Scientist: The target is an archaeal HicA family toxin from a type II toxin-antitoxin system: MMKLPVISGKEMAKFLAGLGFMQIGQRGSHVIFLKEIAGRRCKPVVPLHSELAPGTLLSIIKQAGMTRKEFMELYYKR

The starting nanobody, numbered sequentially, is: EVQLVESGGGLVQPGGSLTLSCAASGSDFIFYDMAWYRQAPGKKRELVAEITPFGRAKYMDSVKGRFTISRDNAKNSVYLQMNSLRAEDTAVYYCAAIRIDGSGTKTYHWGQGTLVTVSS

Computed backbone of the complex, before any changes:
């Protein structure tokens, strides 16, 4: 499988918004999203860093209710 | 504008199976939540099943275990596999593409519908 992309928090936030996540707040440099998916409230928190560490990106992906594979398929097929 | 064309409707006996297809045209298919709705005569249109861009599905209670929604993002297509059909499943079935903006507002795009009749 392809490597995780190197992306900014702003780019990740834009990607989540495009998938229908609603921005519900911001805590300092972190943006909080919400989408109800199959009865679950998924609330990814995105730090607005210029570059997201791989572990941070994986945590956001999980919080958004996606697997790494699902994220990669959408990100590179967009 | 996204345009949706449903197909696969028809007459089927109770207990039978049918597959509905929805072909989407236009860009940005991978960002839409997709859904099947149905409307029987004299009733309100109701959600049957919905599926996120990454494949998470939700079903109305009466179809759980009998219907399966799926999508193929490479083909811009959505499917509804209907098994163990009952007379009460008779309706016009509509494909919907749903865009949700950052404020949570939903915009719906609808197909023209395909008729499913379940009768002996």
């Amino acid at each position: 499988m392809m490597k995780l992309p190197v992306i900014s928090g702003k780019e990740m936030a834009k990607f989540l918004a495009g998938l229908g996540f609603m921005q519900i707040g911001q805590r300092g440099s972190h943006v909080i999203f919400l989408k109800e998916i199959a009865g679950r409230r998924c609330k990814p928190v995105v730090p607005l860093h210029s570059e997201l560490a791989p572990g941070t990106l994986l945590s956001i992906i999980k919080q958004a209710g996606m697997t790494r594979k699902e994220f990669m398929e959408l990100y590179y097929k967009r | 504008e996204v345009q949706l064309v449903e197909s696969g409707g028809g007459l089927v006996q109770p207990g039978g199976s049918l597959t509905l297809s929805c072909a989407a045209s236009g860009s940005d298919f991978i960002f839409y939540d997709m859904a099947w709705y149905r409307q029987a005569p004299g009733k309100k249109r109701e959600l049957v099943a919905e599926i996120t861009p990454f494949g998470r599905a939700k079903y109305m209670d009466s179809v759980k275990g009998r219907f399966t929604i799926s999508r193929d993002n490479a083909k811009n297509s959505v499917y509804l596999q209907m098994n163990s059909l009952r007379a009460e499943d008779t309706a016009v079935y509509y494909c919907a593409a749903i865009r949700i903006d950052g404020s949570g507002t939903k915009t719906y795009h609808w197909g023209q519908g395909t008729l499913v009749t379940v009768s002996s």

Colleague: All structures and binding effects here are computed, not measured.

Scientist: The first trial changes binder Phe31 to Asn and Asp101 to Tyr. Phe31, in CDR1, rests against target Gly18, Leu19 and Arg78; Asp101, in CDR3, has no steady partner. Is binding up, down, or flat?

Colleague: Down, sharply, in the prediction. No reliable pose emerges, so contacts cannot tell us which mutation is responsible.

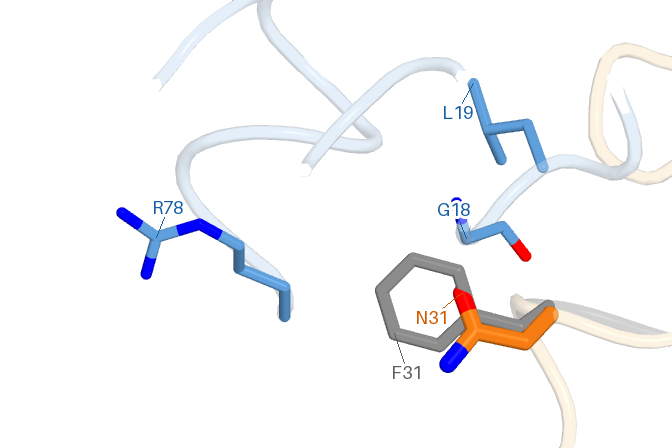
Phe31 to Asn, overlaid on the earlier pose, with the old side chain gray, the new orange, and target Gly18, Leu19 and Arg78 blue. Only one of the repeated predictions is pictured each time, with dashes for its possible hydrogen bonds; some don't hold up in repeat predictions, and the text doesn't count them.

Scientist: Binder Asp33, in CDR1, forms a salt bridge with target Lys35, while CDR2's Ala57 grazes target Ala38. Should Asp33 to Asn with Ala57 to Glu be avoided?

Colleague: Yes, predicted binding drops steeply, leaving the pose uncertain. Asn has roughly Asp's shape without its charge, so losing the salt bridge is a plausible cause, though Glu57 may contribute.

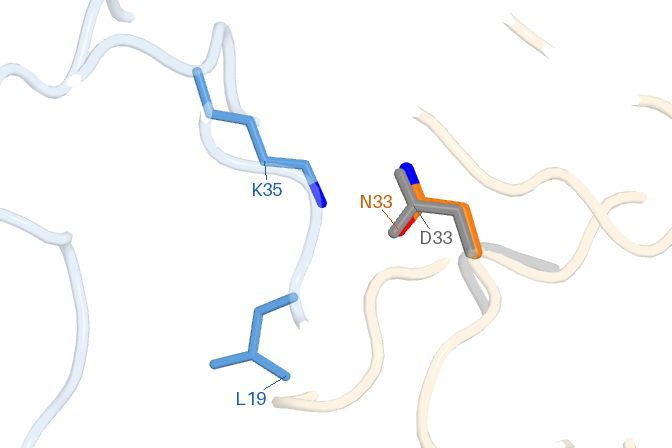
Asp33 to Asn, overlaid on the earlier pose, near target Leu19 and Lys35.

Scientist: CDR2's Arg56 touches target Ile37, hydrogen-bonds to the target's Gly65 backbone and forms a salt bridge with its Glu70. CDR3's Ser103 brushes target Met22. How would Arg56 to Thr with Ser103 to Asn change the interaction?

Colleague: It would be expected to weaken it. There is no dependable pose, but short, neutral Thr probably cannot replace Arg's reach or charge.

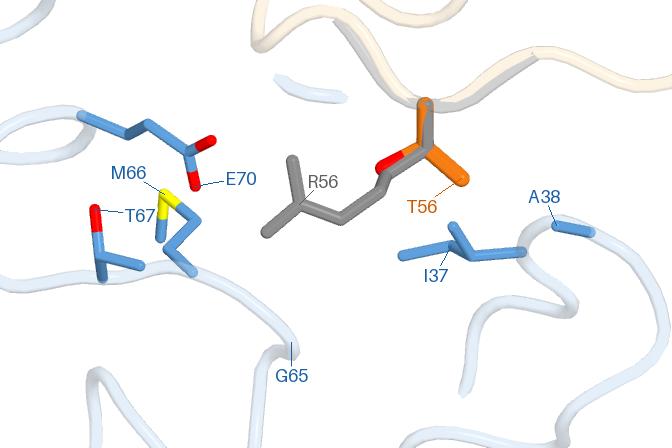
Arg56 to Thr, overlaid on the earlier pose, near target Ile37, Gly65 and Glu70.

Scientist: Still from the starting binder, Phe31 to Asn returns, now with Lys58 to Val, at a CDR2 position skimming target Ala38. Does this do anything to binding at all?

Colleague: Yes, it strengthens predicted binding, and this becomes the current lead. Asn31 gives up target Leu19 and Arg78 but stays against Gly18, hydrogen-bonding to its backbone. Binder Ile30 gains contact with target Leu74, and Val58 remains peripheral. The hydrogen bond may help, though neither mutation is isolated. This also casts suspicion on Tyr101 in the first trial.

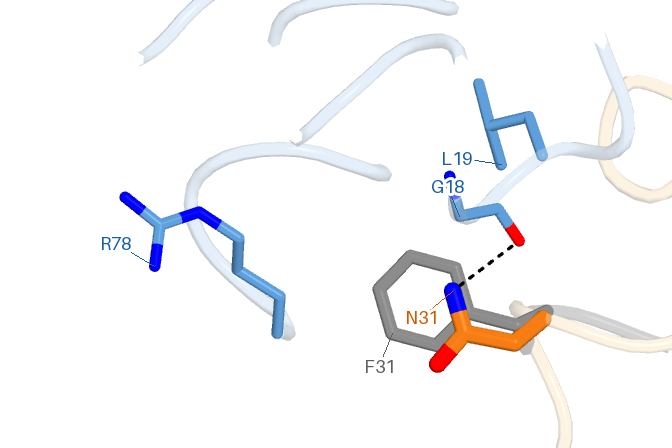
Phe31 to Asn beside target Gly18, Leu19 and Arg78.

Scientist: Next come binder Asp33 to Pro, replacing target Lys35's partner, and Pro53 to Tyr, where CDR2 meets target Leu19 and Leu74. What is your best estimate: do they strengthen, weaken or preserve binding?

Colleague: Weaken it greatly, by this estimate, with no trustworthy pose. Pro33 cannot form the salt bridge, and bulky Tyr53 may crowd the target's helices.

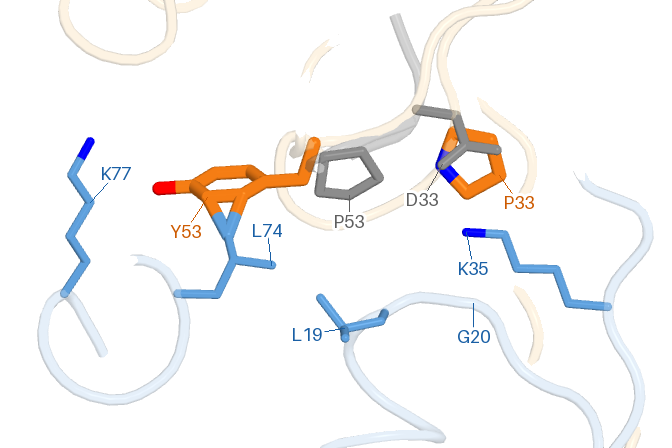
Pro53 to Tyr and Asp33 to Pro near target Leu19, Lys35 and Leu74.

Scientist: Binder Asn31 bonds to target Gly18, and CDR3's Ile100 lies against target Gly20. With Asn31 to Phe and Ile100 to Asn, is binding up, down, or flat?

Colleague: Far down, as modelled. Phe31 regains its original contacts without the hydrogen bond, and Asn100 still meets target Gly20. But binder Ile30 loses target Leu74, and binder Gly102 loses its backbone hydrogen bond with target Gln23. Ile100 may help position CDR3, though both mutations could matter.

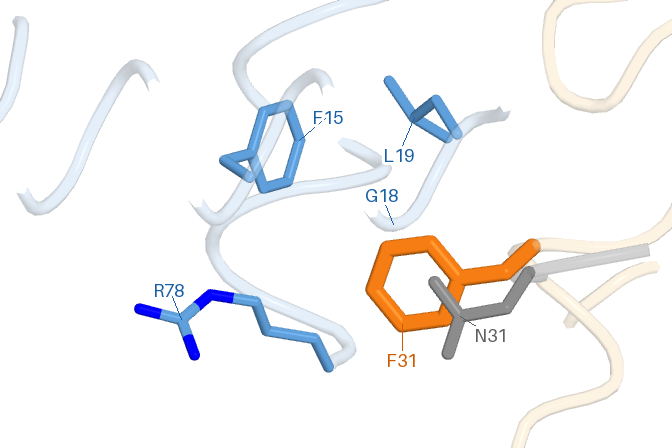
Asn31 to Phe beside target Phe15, Gly18, Leu19 and Arg78.

Scientist: In the current lead, CDR1's Ile30 nestles against target Leu74 and Arg78. Should Ile30 to Ala be avoided?

Colleague: Yes, predicted binding drops. Ala only grazes target Leu19 and Leu74, and binder Asn31 loses its hydrogen bond. The larger hydrophobic side chain probably both covers the target and steadies its neighbour.

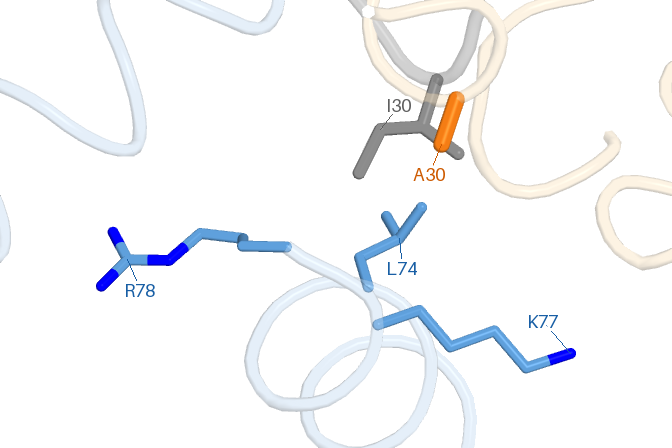
Ile30 to Ala near target Leu74, Lys77 and Arg78.

Scientist: Binder Arg56 engages target Ile37, Gly65 and Glu70, whereas binder Asp101 lacks a steady contact. How would Arg56 to His with Asp101 to Val change the interaction?

Colleague: It would weaken it considerably, by prediction. The pose is unresolved, but His is shorter and mostly neutral, so it likely pairs poorly with Glu70. Val101 could also cost something.

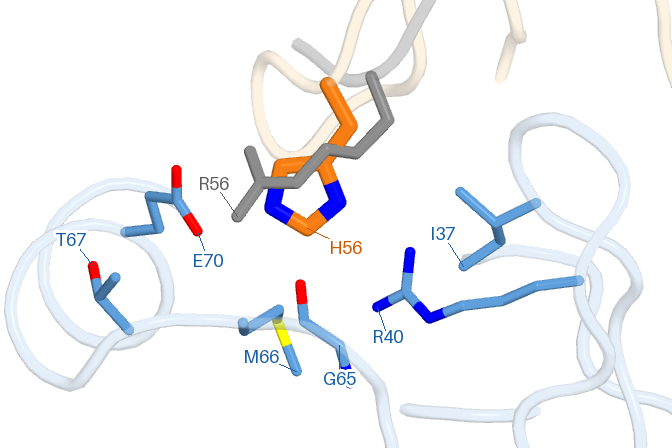
Arg56 to His near target Ile37, Gly65 and Glu70.

Scientist: Do binder Ile100 to Asn and Ser103 to Thr, at the contacts with target Gly20 and Met22, do anything to binding?

Colleague: Yes, they severely weaken computed binding, and no clear pose remains. Both trials containing Asn100 fare badly, suggesting a preference for a hydrophobic residue there without isolating it.

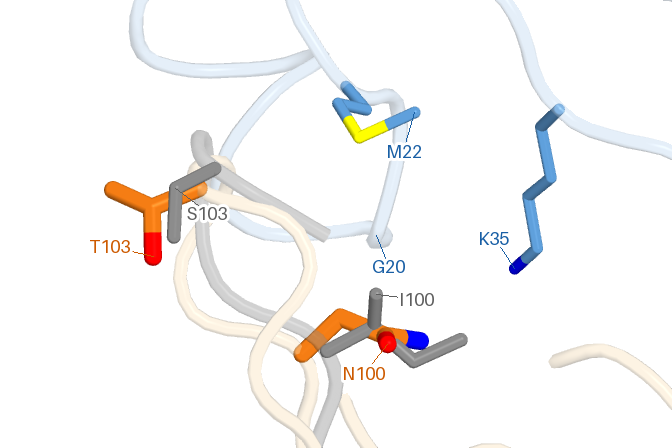
Ile100 to Asn and Ser103 to Thr near target Gly20, Met22 and Lys35.

Scientist: What is your estimate for binder Ile30 to Met with Asn31 to His? The old residues hold target Leu74, Arg78 and Gly18.

Colleague: Much weaker binding, by this estimate, with uncertain placement. Flexible Met may fit less snugly than branched Ile, and the His ring may miss Asn's hydrogen-bond geometry.

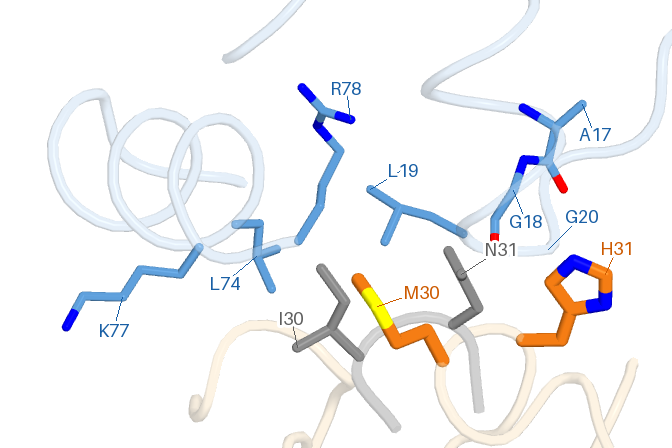
Ile30 to Met and Asn31 to His near target Gly18, Leu74 and Arg78.

Scientist: Binder Asn31 to Phe and Asp33 to Ser replace the partners of target Gly18 and Lys35. Up, down, or flat?

Colleague: Predicted binding is down heavily, without a credible pose. Phe's side chain cannot make the hydrogen bond, nor Ser the salt bridge, so both losses may count.

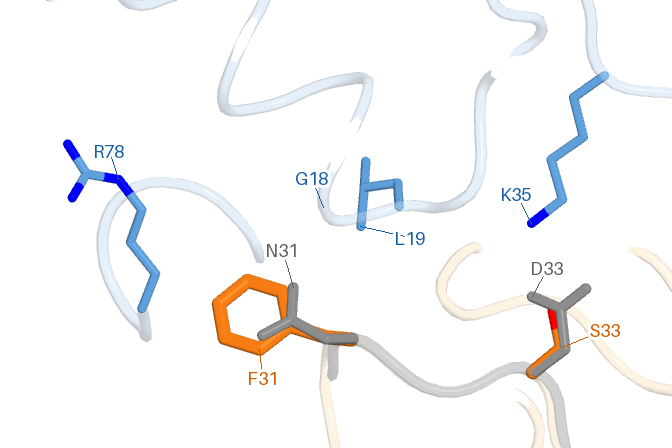
Asn31 to Phe and Asp33 to Ser, overlaid on the earlier pose, near target Gly18 and Lys35.

Scientist: CDR2's Thr52 sits against Ile37 on a target strand. Should Thr52 to Val be avoided?

Colleague: No, it boosts predicted binding and joins the current lead. Val keeps the same contact. It is shaped like Thr but has a methyl in place of the hydroxyl, which probably suits nonpolar Ile37 better.

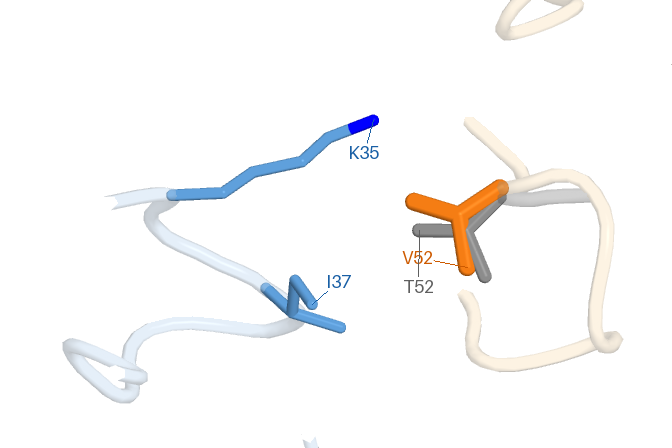
Thr52 to Val beside target Lys35 and Ile37.

Scientist: How would binder Ile30 to Glu with Val52 to Tyr change the interaction? The first position contacts target Leu74 and Arg78, the second Ile37.

Colleague: It would be expected to weaken it drastically, and the pose is unreliable. Despite nearby Arg78, charged Glu may sit poorly against Leu74, and Tyr may be too large for Val's space.

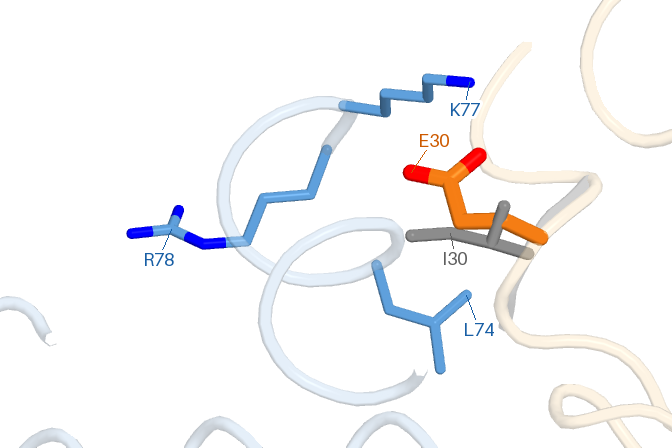
Ile30 to Glu, overlaid on the earlier pose, near target Leu74, Lys77 and Arg78.

Scientist: Binder Asp33 pairs with target Lys35, and CDR3's Gly104 lightly touches target Met22. Does Asp33 to Leu with Gly104 to Asp do anything?

Colleague: Yes, modelled binding is far weaker, with no settled pose. Every Asp33 replacement so far removes the charge and fares badly, which points to the salt bridge, although each comes with another mutation.

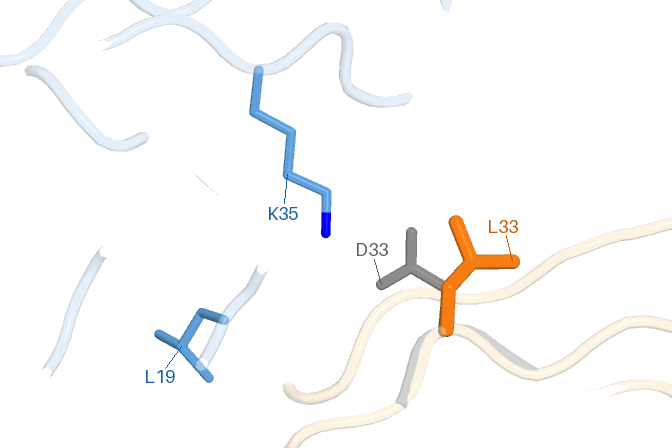
Asp33 to Leu, overlaid on the earlier pose, near target Leu19 and Lys35.

Scientist: Could you estimate the effect of binder Arg56 to Ile, at target Ile37, Gly65 and Glu70, together with binder Ser103 to Thr, beside target Met22?

Colleague: It weakens binding substantially, by this estimate. No convincing pose appears. As with Thr and His, the likely problem is losing Arg's length and charge, for which hydrophobicity seems no substitute.

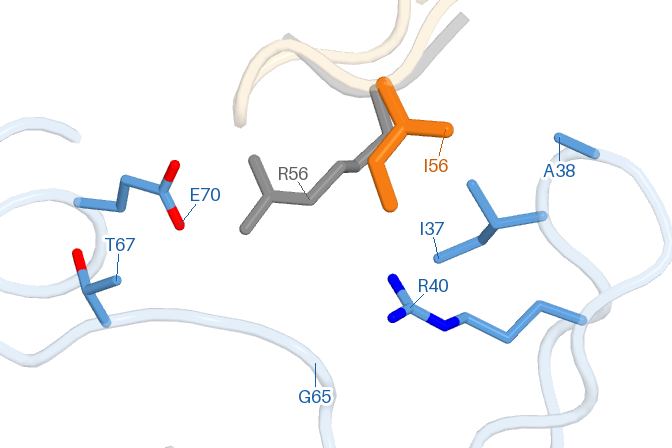
Arg56 to Ile near target Ile37, Gly65 and Glu70.

Scientist: CDR1's Asp28 has no stable target contact, while binder Pro53 leans on target Leu19 and Leu74. With Asp28 to Asn and Pro53 to Ala, is binding up, down, or flat?

Colleague: Up, in the prediction, and both are kept. Asn28 still has no steady partner, and Ala53 retains only Leu74, so the contacts do not explain the gain.

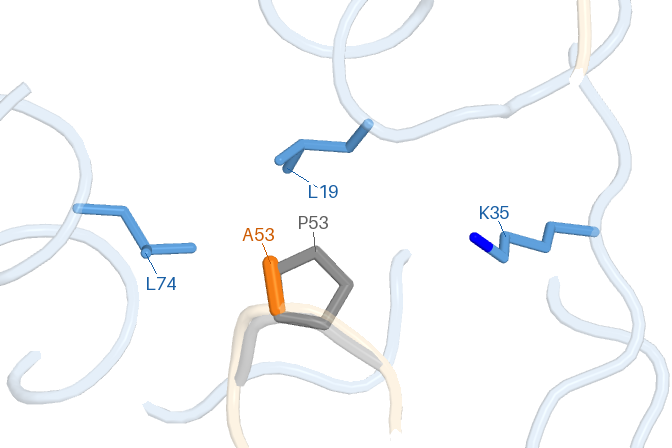
Pro53 to Ala near target Leu19, Lys35 and Leu74.

Scientist: Which design is best overall?

Colleague: The one carrying Asp28 to Asn, Phe31 to Asn, Thr52 to Val, Pro53 to Ala and Lys58 to Val. It has a confidently modelled interface and far better predicted binding than the start: EVQLVESGGGLVQPGGSLTLSCAASGSNFINYDMAWYRQAPGKKRELVAEIVAFGRAVYMDSVKGRFTISRDNAKNSVYLQMNSLRAEDTAVYYCAAIRIDGSGTKTYHWGQGTLVTVSS

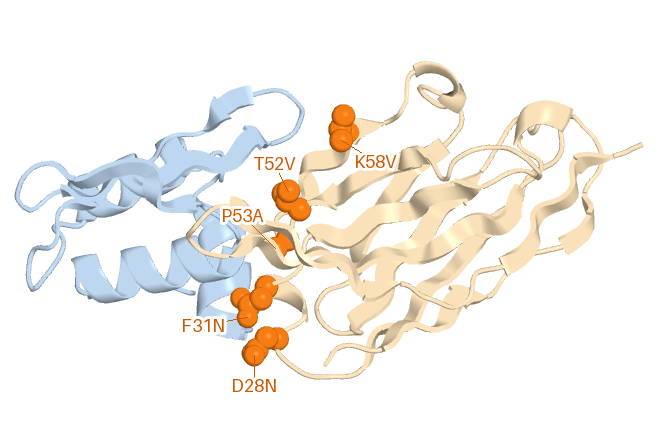
The final complex, with the target pale blue, the binder pale orange and the changed side chains as orange spheres.

Scientist: What does this target want from a binder?

Colleague: The predictions favor hydrophobic contacts supported by two salt bridges: binder Asp33 with target Lys35, and binder Arg56 with target Glu70. They favor binder Ile30 against target Leu74 and Arg78, compact Val52 against target Ile37, and probably a small residue at 53 and hydrophobic Ile at 100. Binder Phe54, never varied, covers target Ile37, Met66, Glu70 and Leu74. Binder Asn31 and Gly102 add hydrogen bonds to the target backbone at Gly18 and Gln23.

Though most of the evidence comes from paired mutations, the predictions argue against neutralizing either salt bridge and, on the binder, against shrinking or charging position 30, making 100 polar, or placing bulky rings at 31, 52 or 53.